Researcher: The target is a Cupin 2 conserved barrel domain-containing protein from Anaerolineales. Its site is a patch of strands and adjoining loops.

Target sequence: MTQTTLYPAWQEVIQYSDAGPNPQKIIETDNFRAVIVGLNAGQKIPSHPAPASTYHFFAGTGSIIVNGERFAVQAGTTVVVPDGATRSIEAETKLAFLGAQAAQINQ

Starting minibinder: MDKKLVEEIIELIEELVEKDPDYSAQQQELEDFYTANVYKNGKPLMSLMLFGDGELYVKINSKEFHIKSKEISNEERIEILKKELKKAQ

A model of the two together, with the target as the first chain:
């Protein structure tokens, strides 16, 4: 079993790809998942349902769309997305964020 | 997520990269999603995202495809992917 894992700076983890999103796994357990994601301008994470999630944006600007409602995001923005809601993320500029979520959609 | 579909996609990409040094790929697999980015000669060729609900999103040479799980079988989805990738090579 792994003890504590330190990621000193998100910039050292994040990976941008001209081909498309390249999420970097931080942790995945039975109860919890987290990734760090870099999007080049114009890239997007397509709409999909997922468990309750928190997104925190490190840099850039863009939008998160939750159940069809658009919210602007920028450095420092935190968004809490309800369990089972659909979400998508669109980068206006180069965009960097952490996504953390429960492992399953609860009933 | 459909692990059989993920395994078939991984095998397709790994065969491509193993047979031809002009190709490279970056892949990430989590319990509820899978992503792959494929390059030819260091330039983007394909980006693929598969989500836990089975929906498959693919971009090949700037053209985007949504290969819906509810309307076609996994075998048909793999065949579409192979055909579009071959056109782009």
């Amino acid at each position: 079993m792994t003890q504590t894992t330190l990621y000193p700076a998100w910039q050292e983890v994040i990976q941008y790809s001209d081909a498309g999103p390249n999420p970097q796994k931080i942790i995945e357990t039975d109860n919890f998942r987290a990734v760090i994601v870099g999007l080049n301008a114009g890239q997007k994470i397509p709409s999909h349902p997922a468990p309750a999630s928190t997104y925190h944006f490190f840099a850039g600007t863009g939008s998160i769309i939750v159940n069809g409602e658009r919210f602007a995001v920028q450095a420092g923005t935190t968004v809490v997305v309800p369990d089972g809601a659909t979400r998508s993320i669109e980068a206006e500029t180069k965009l960097a964020f952490l996504g953390a979520q429960a492992a399953q959609i609860n009933q | 997520m459909d692990k059989k579909l993920v395994e078939e996609i991984i095998e397709l990409i790994e065969e491509l990269v193993e047979k031809d040094p002009d190709y490279s790929a970056q892949q990430q697999e989590l319990e509820d999603f899978y992503t792959a980015n494929v390059y030819k000669n260091g330039k983007p060729l394909m980006s693929l995202m598969l989500f836990g609900d089975g929906e498959l999103y693919v971009k090949i040479n700037s053209k985007e495809f949504h290969i819906k799980s509810k309307e076609i079988s996994n075998e048909e989805r793999i065949e579409i992917l192979k055909k579009e990738l071959k056109k782009a090579q």

How do they meet?

Modeller: Mostly through the binder's strands, which cover target S17 to K25 and K44 to P49 and also reach target E28, R33 and V35. All structures and binding effects here are computed, and would need experiments to confirm them. Each design is compared with its parent, the best so far.

Researcher: What do binder mutations E29->D in strand 1 and F51->N in strand 3 do together?

Modeller: They are predicted to destabilize the complex severely. E29 only grazes the target, whereas F51 rests against target I45, P46 and H48. The variant cannot be placed reliably, and this pair alone cannot separate the mutations' effects.

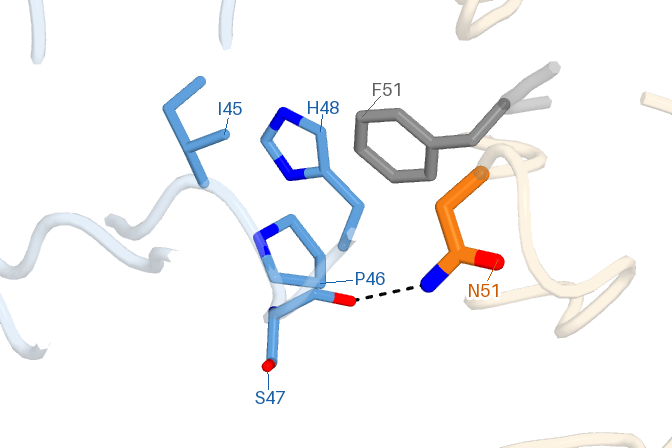
F51->N, with the old side chain gray, the new one orange, and target I45, P46, S47 and H48 blue. Dashes in these pictures mark polar contacts in a single prediction; the text counts only contacts that most of the models share.

Researcher: And E29->K alone?

Modeller: Predicted binding is essentially unchanged. Either side chain just brushes target K25 and E28, so charge here seems unimportant. E29 stays.

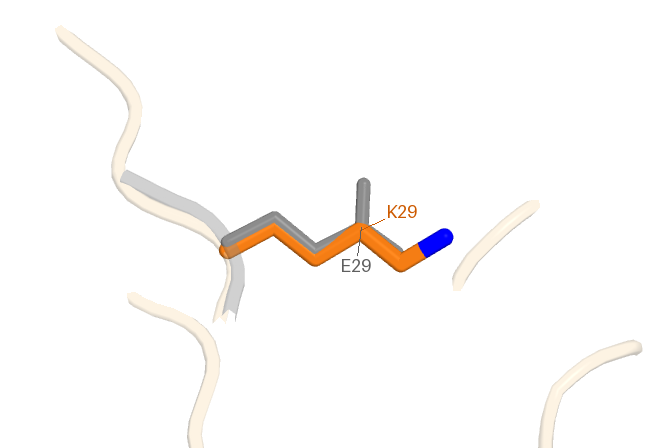
E29->K, with no target residue near enough to show.

Researcher: What about M49->R in strand 3?

Modeller: The modelled interface deteriorates sharply. Methionine lies against target P21 and I45, while arginine leaves no trustworthy binding arrangement. Its long, charged side chain may be hard to accommodate beside those nonpolar residues.

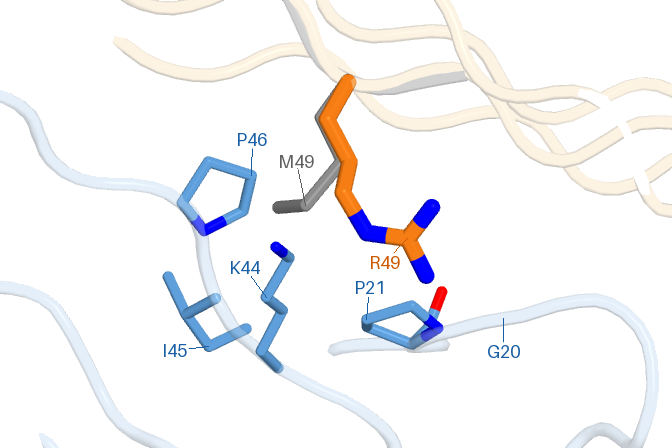
M49->R laid onto the parent's pose, near target P21, K44, I45 and P46.

Researcher: And F51->N by itself?

Modeller: This design is predicted to bind far worse, again without a reliable placement, so the mutation is damaging even without E29->D. A small polar amide probably cannot replace the ring's broad contact with target I45, P46 and H48.

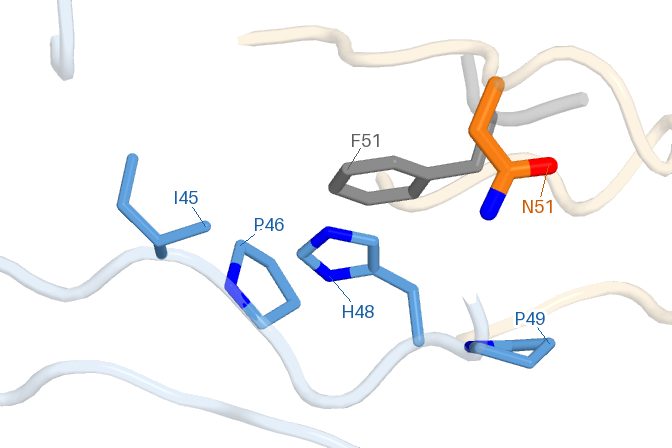
F51->N beside target I45, P46, H48 and P49.

Researcher: How about L30->I in strand 1 with N37->Q in strand 2?

Modeller: Together they are predicted to diminish binding. Isoleucine keeps contact with target K25 and V35 but loses E28. Glutamine retains the hydrogen bond to target P21's backbone but loses those to target S17 and the G20 backbone. The longer amide may fit this loop poorly, though neither mutation is isolated.

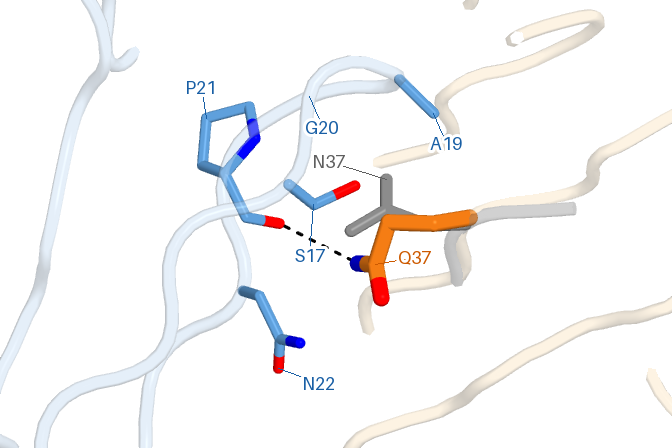
N37->Q beside target S17, A19, G20, P21 and N22.

Researcher: What does E64->L in strand 5 do?

Modeller: It is predicted to destabilize the complex. Uncharged leucine cannot keep the salt bridge to target K44, a likely cause. Binder L30 also loses contact with target V35, and binder N37 no longer nestles against target G20. The starting design remains the parent.

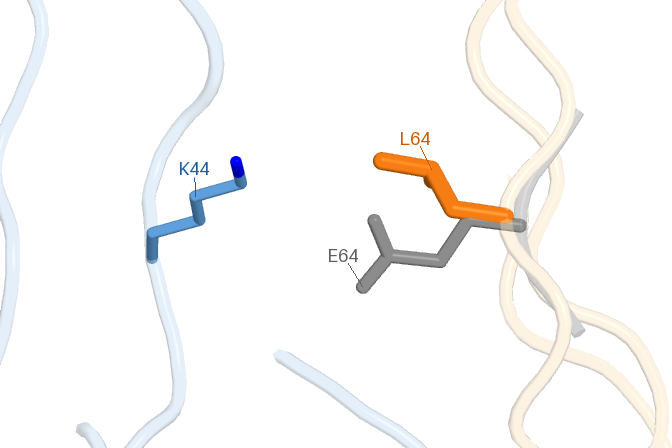
E64->L beside target K44.

Researcher: And Q28->F in strand 1?

Modeller: The modelled interface improves. Glutamine only skims the target, whereas phenylalanine settles against target P23, Q24, K25 and V35, plausibly burying nonpolar surface. Binder E29 gains a backbone hydrogen bond to target K25, although binder F33 and M49 lose target P23 and I45, respectively. F28 is carried forward.

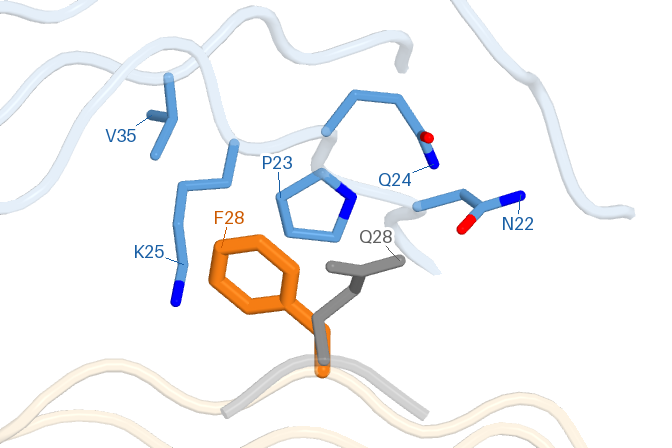
Q28->F beside target N22, P23, Q24, K25 and V35.

Researcher: What about E55->N in strand 4?

Modeller: Predicted binding holds level. Neither residue engages the target consistently, and E55 stays.

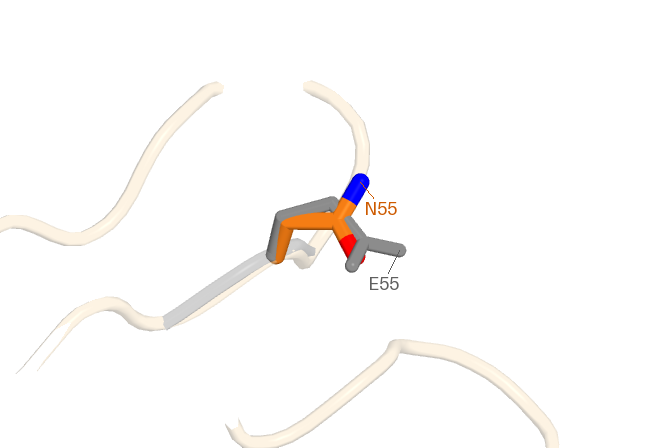
E55->N, with no target residue near enough to show.

Researcher: And D53->E, in a loop?

Modeller: That is predicted to diminish binding. Aspartate sits against target P49, but glutamate finds no lasting contact, and binder E29 loses its bond to target K25. With charge unchanged, the extra length is the likely problem. D53 stays.

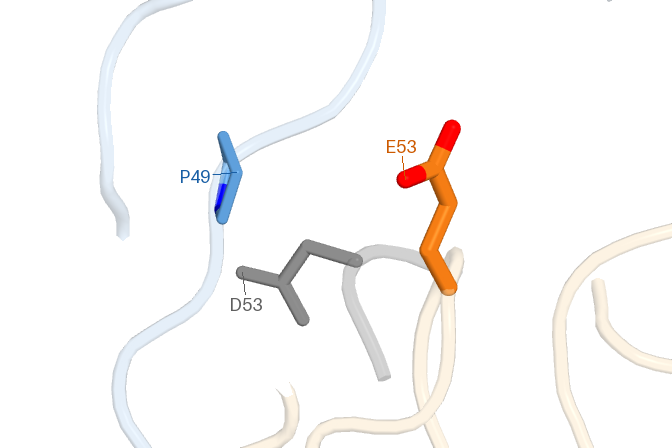
D53->E beside target P49.

Researcher: How does S47->N in strand 3 fare?

Modeller: It is predicted to boost binding. Serine hardly reaches target A19, G20 and P21, while asparagine rests against G20. A slightly larger side chain may close the gap over this glycine, which has no side chain to fill it. This design becomes the parent.

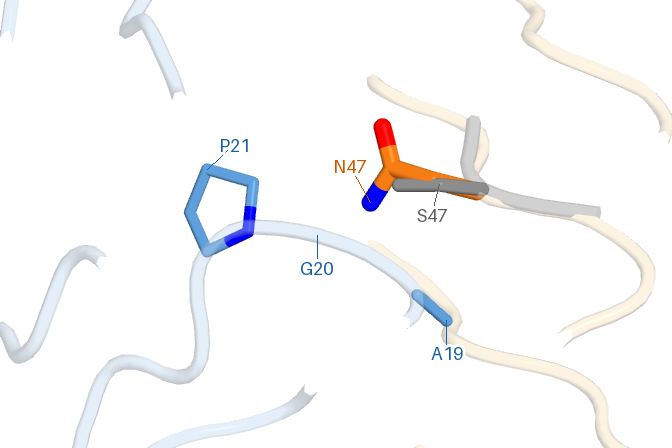
S47->N beside target A19, G20 and P21.

Researcher: And V58->I in strand 4?

Modeller: The modelled interface is much the same. Neither side chain has persistent target contact, so the added carbon apparently offers little. V58 stays.

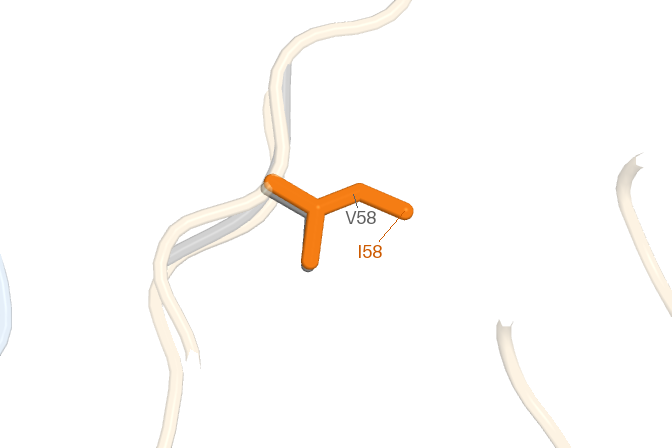
V58->I, with no target residue near enough to show.

Researcher: What about M49->Q?

Modeller: The design is predicted to bind about as well as its parent. Glutamine keeps methionine's contacts with target P21 and P46 and adds a hydrogen bond to target K44's backbone. The cost of taking an amide out of water may offset that bond. M49 stays, though a neutral polar residue of similar length seems acceptable.

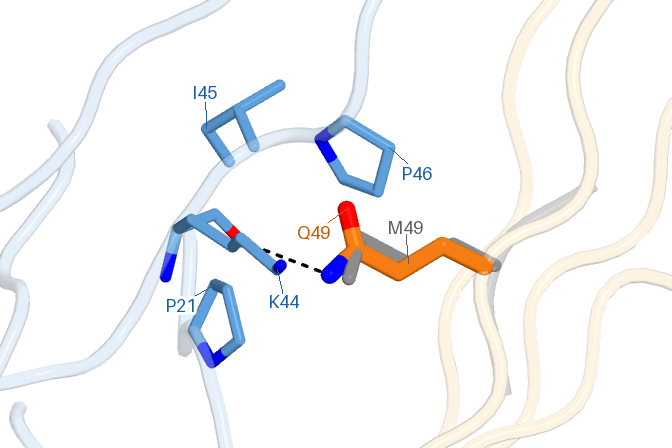
M49->Q beside target P21, K44, I45 and P46.

Researcher: What happens with E31->P in a loop and P44->G in strand 3?

Modeller: The pair is predicted to stabilize the complex. Proline gives up a backbone hydrogen bond to target E28 but removes a negative charge near that glutamate, perhaps easing repulsion. Glycine trades packing against target D18 and A19 for a backbone hydrogen bond to D18, possibly using the amide hydrogen that proline lacks.

Binder L30 also exchanges target K25 and V35 for R33, and binder N37 loses its bond to target S17. Neither mutation can be credited alone, and both are carried forward.

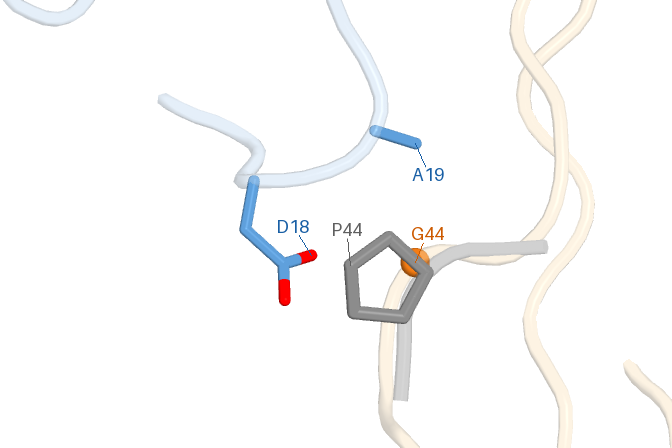
P44->G beside target D18 and A19.

Researcher: And T35->M in strand 2?

Modeller: Predicted binding hardly moves. Methionine keeps threonine's contact with target P23 and reaches P21, but binder N37 loses its hydrogen bond to target G20's backbone. These changes may cancel, and T35 stays.

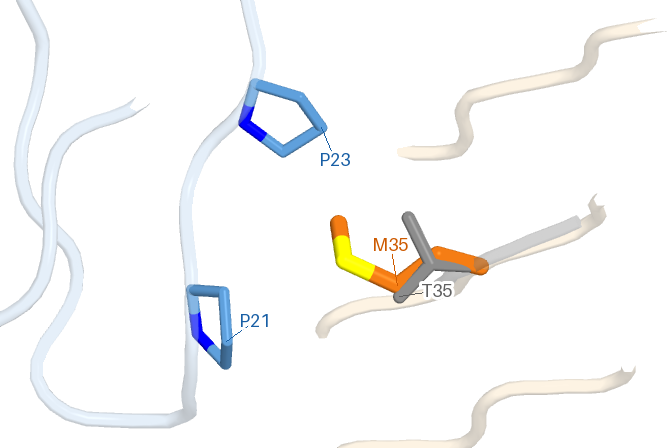
T35->M beside target P21 and P23.

Researcher: How about N47->H?

Modeller: The modelled interface deteriorates. Histidine extends contact from target G20 to A19 and P21, binder Q26 gains packing against target N22, and binder N37 regains its bond to target S17. However, binder E29 loses its bond to target K25, and binder F51 loses target I45. The bulkier ring may shift the binder at the expense of contacts elsewhere. N47 stays.

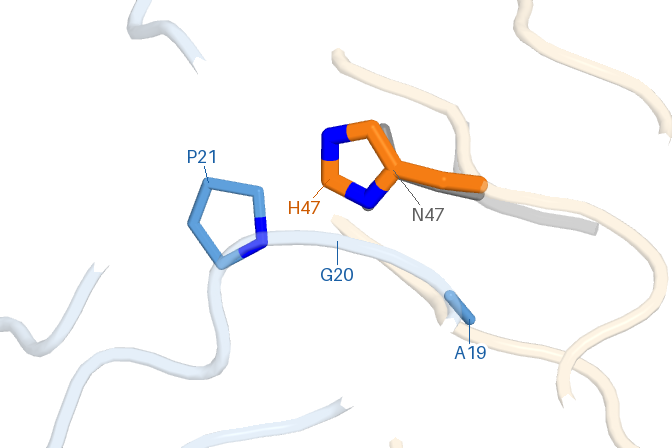
N47->H beside target A19, G20 and P21.

Researcher: And M49->Q on the current parent?

Modeller: Again, no appreciable change is predicted. Glutamine preserves contact with target P21 and P46 and bonds to target K44's backbone, while binder E29 loses its bond to target K25. M49 stays.

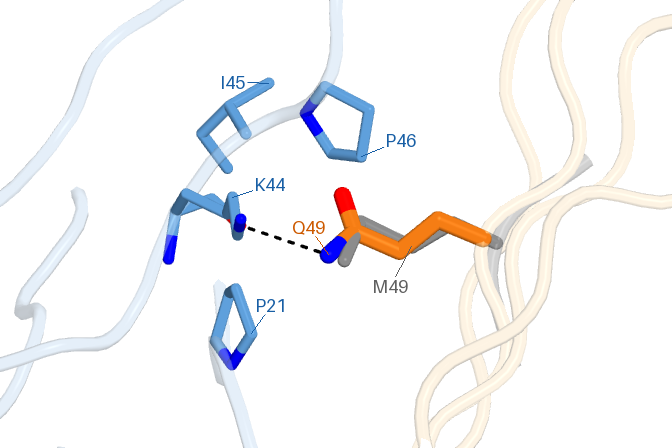
M49->Q near target P21, K44, I45 and P46.

Researcher: What about E75->K in helix 2?

Modeller: The charge reversal leaves predicted binding about the same. Neither residue maintains contact with the target, and E75 stays.

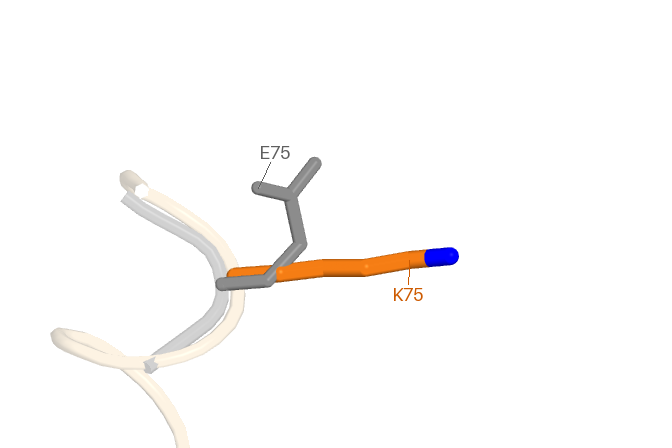
E75->K, with no target residue near enough to show.

Researcher: Which design comes out best?

Modeller: The one carrying Q28->F, E31->P, P44->G and S47->N. It is predicted to bind far better than the start, with a confidently modelled interface.

Final sequence: MDKKLVEEIIELIEELVEKDPDYSAQQFELPDFYTANVYKNGKGLMNLMLFGDGELYVKINSKEFHIKSKEISNEERIEILKKELKKAQ

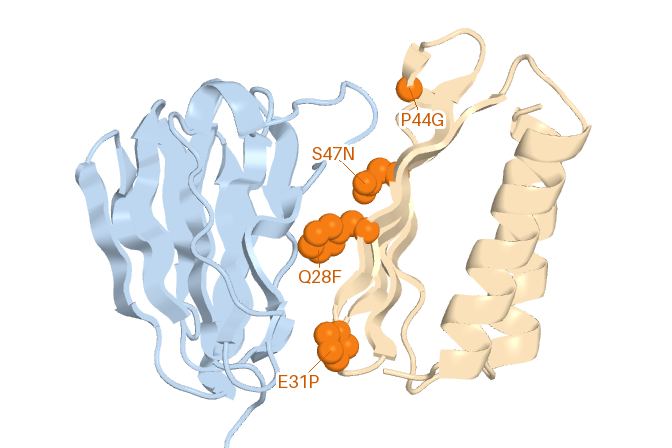
The final complex, with the target pale blue, the binder pale orange, and side chains that differ from the start as orange spheres.

Researcher: So what does this target want from a binder?

Modeller: The predictions favor aromatic rings at binder positions 28, against target P23, K25 and V35, and 51, against target I45, P46 and H48. They also favor a glutamate at binder 64 for target K44, and a short aspartate at binder 53 beside target P49.

Along the target's S17 to P23 loop, fit seems to matter more than added contact. Binder 47 prefers asparagine to serine or histidine, binder N37 supplies hydrogen bonds to the target backbone, and binder 49 accepts neutral methionine or glutamine. Binder P31 and G44 are favored as a pair.

On the binder, the predictions argue most strongly against arginine at 49 and asparagine at 51, and also against leucine at 64, glutamate at 53, histidine at 47, and I30 combined with Q37.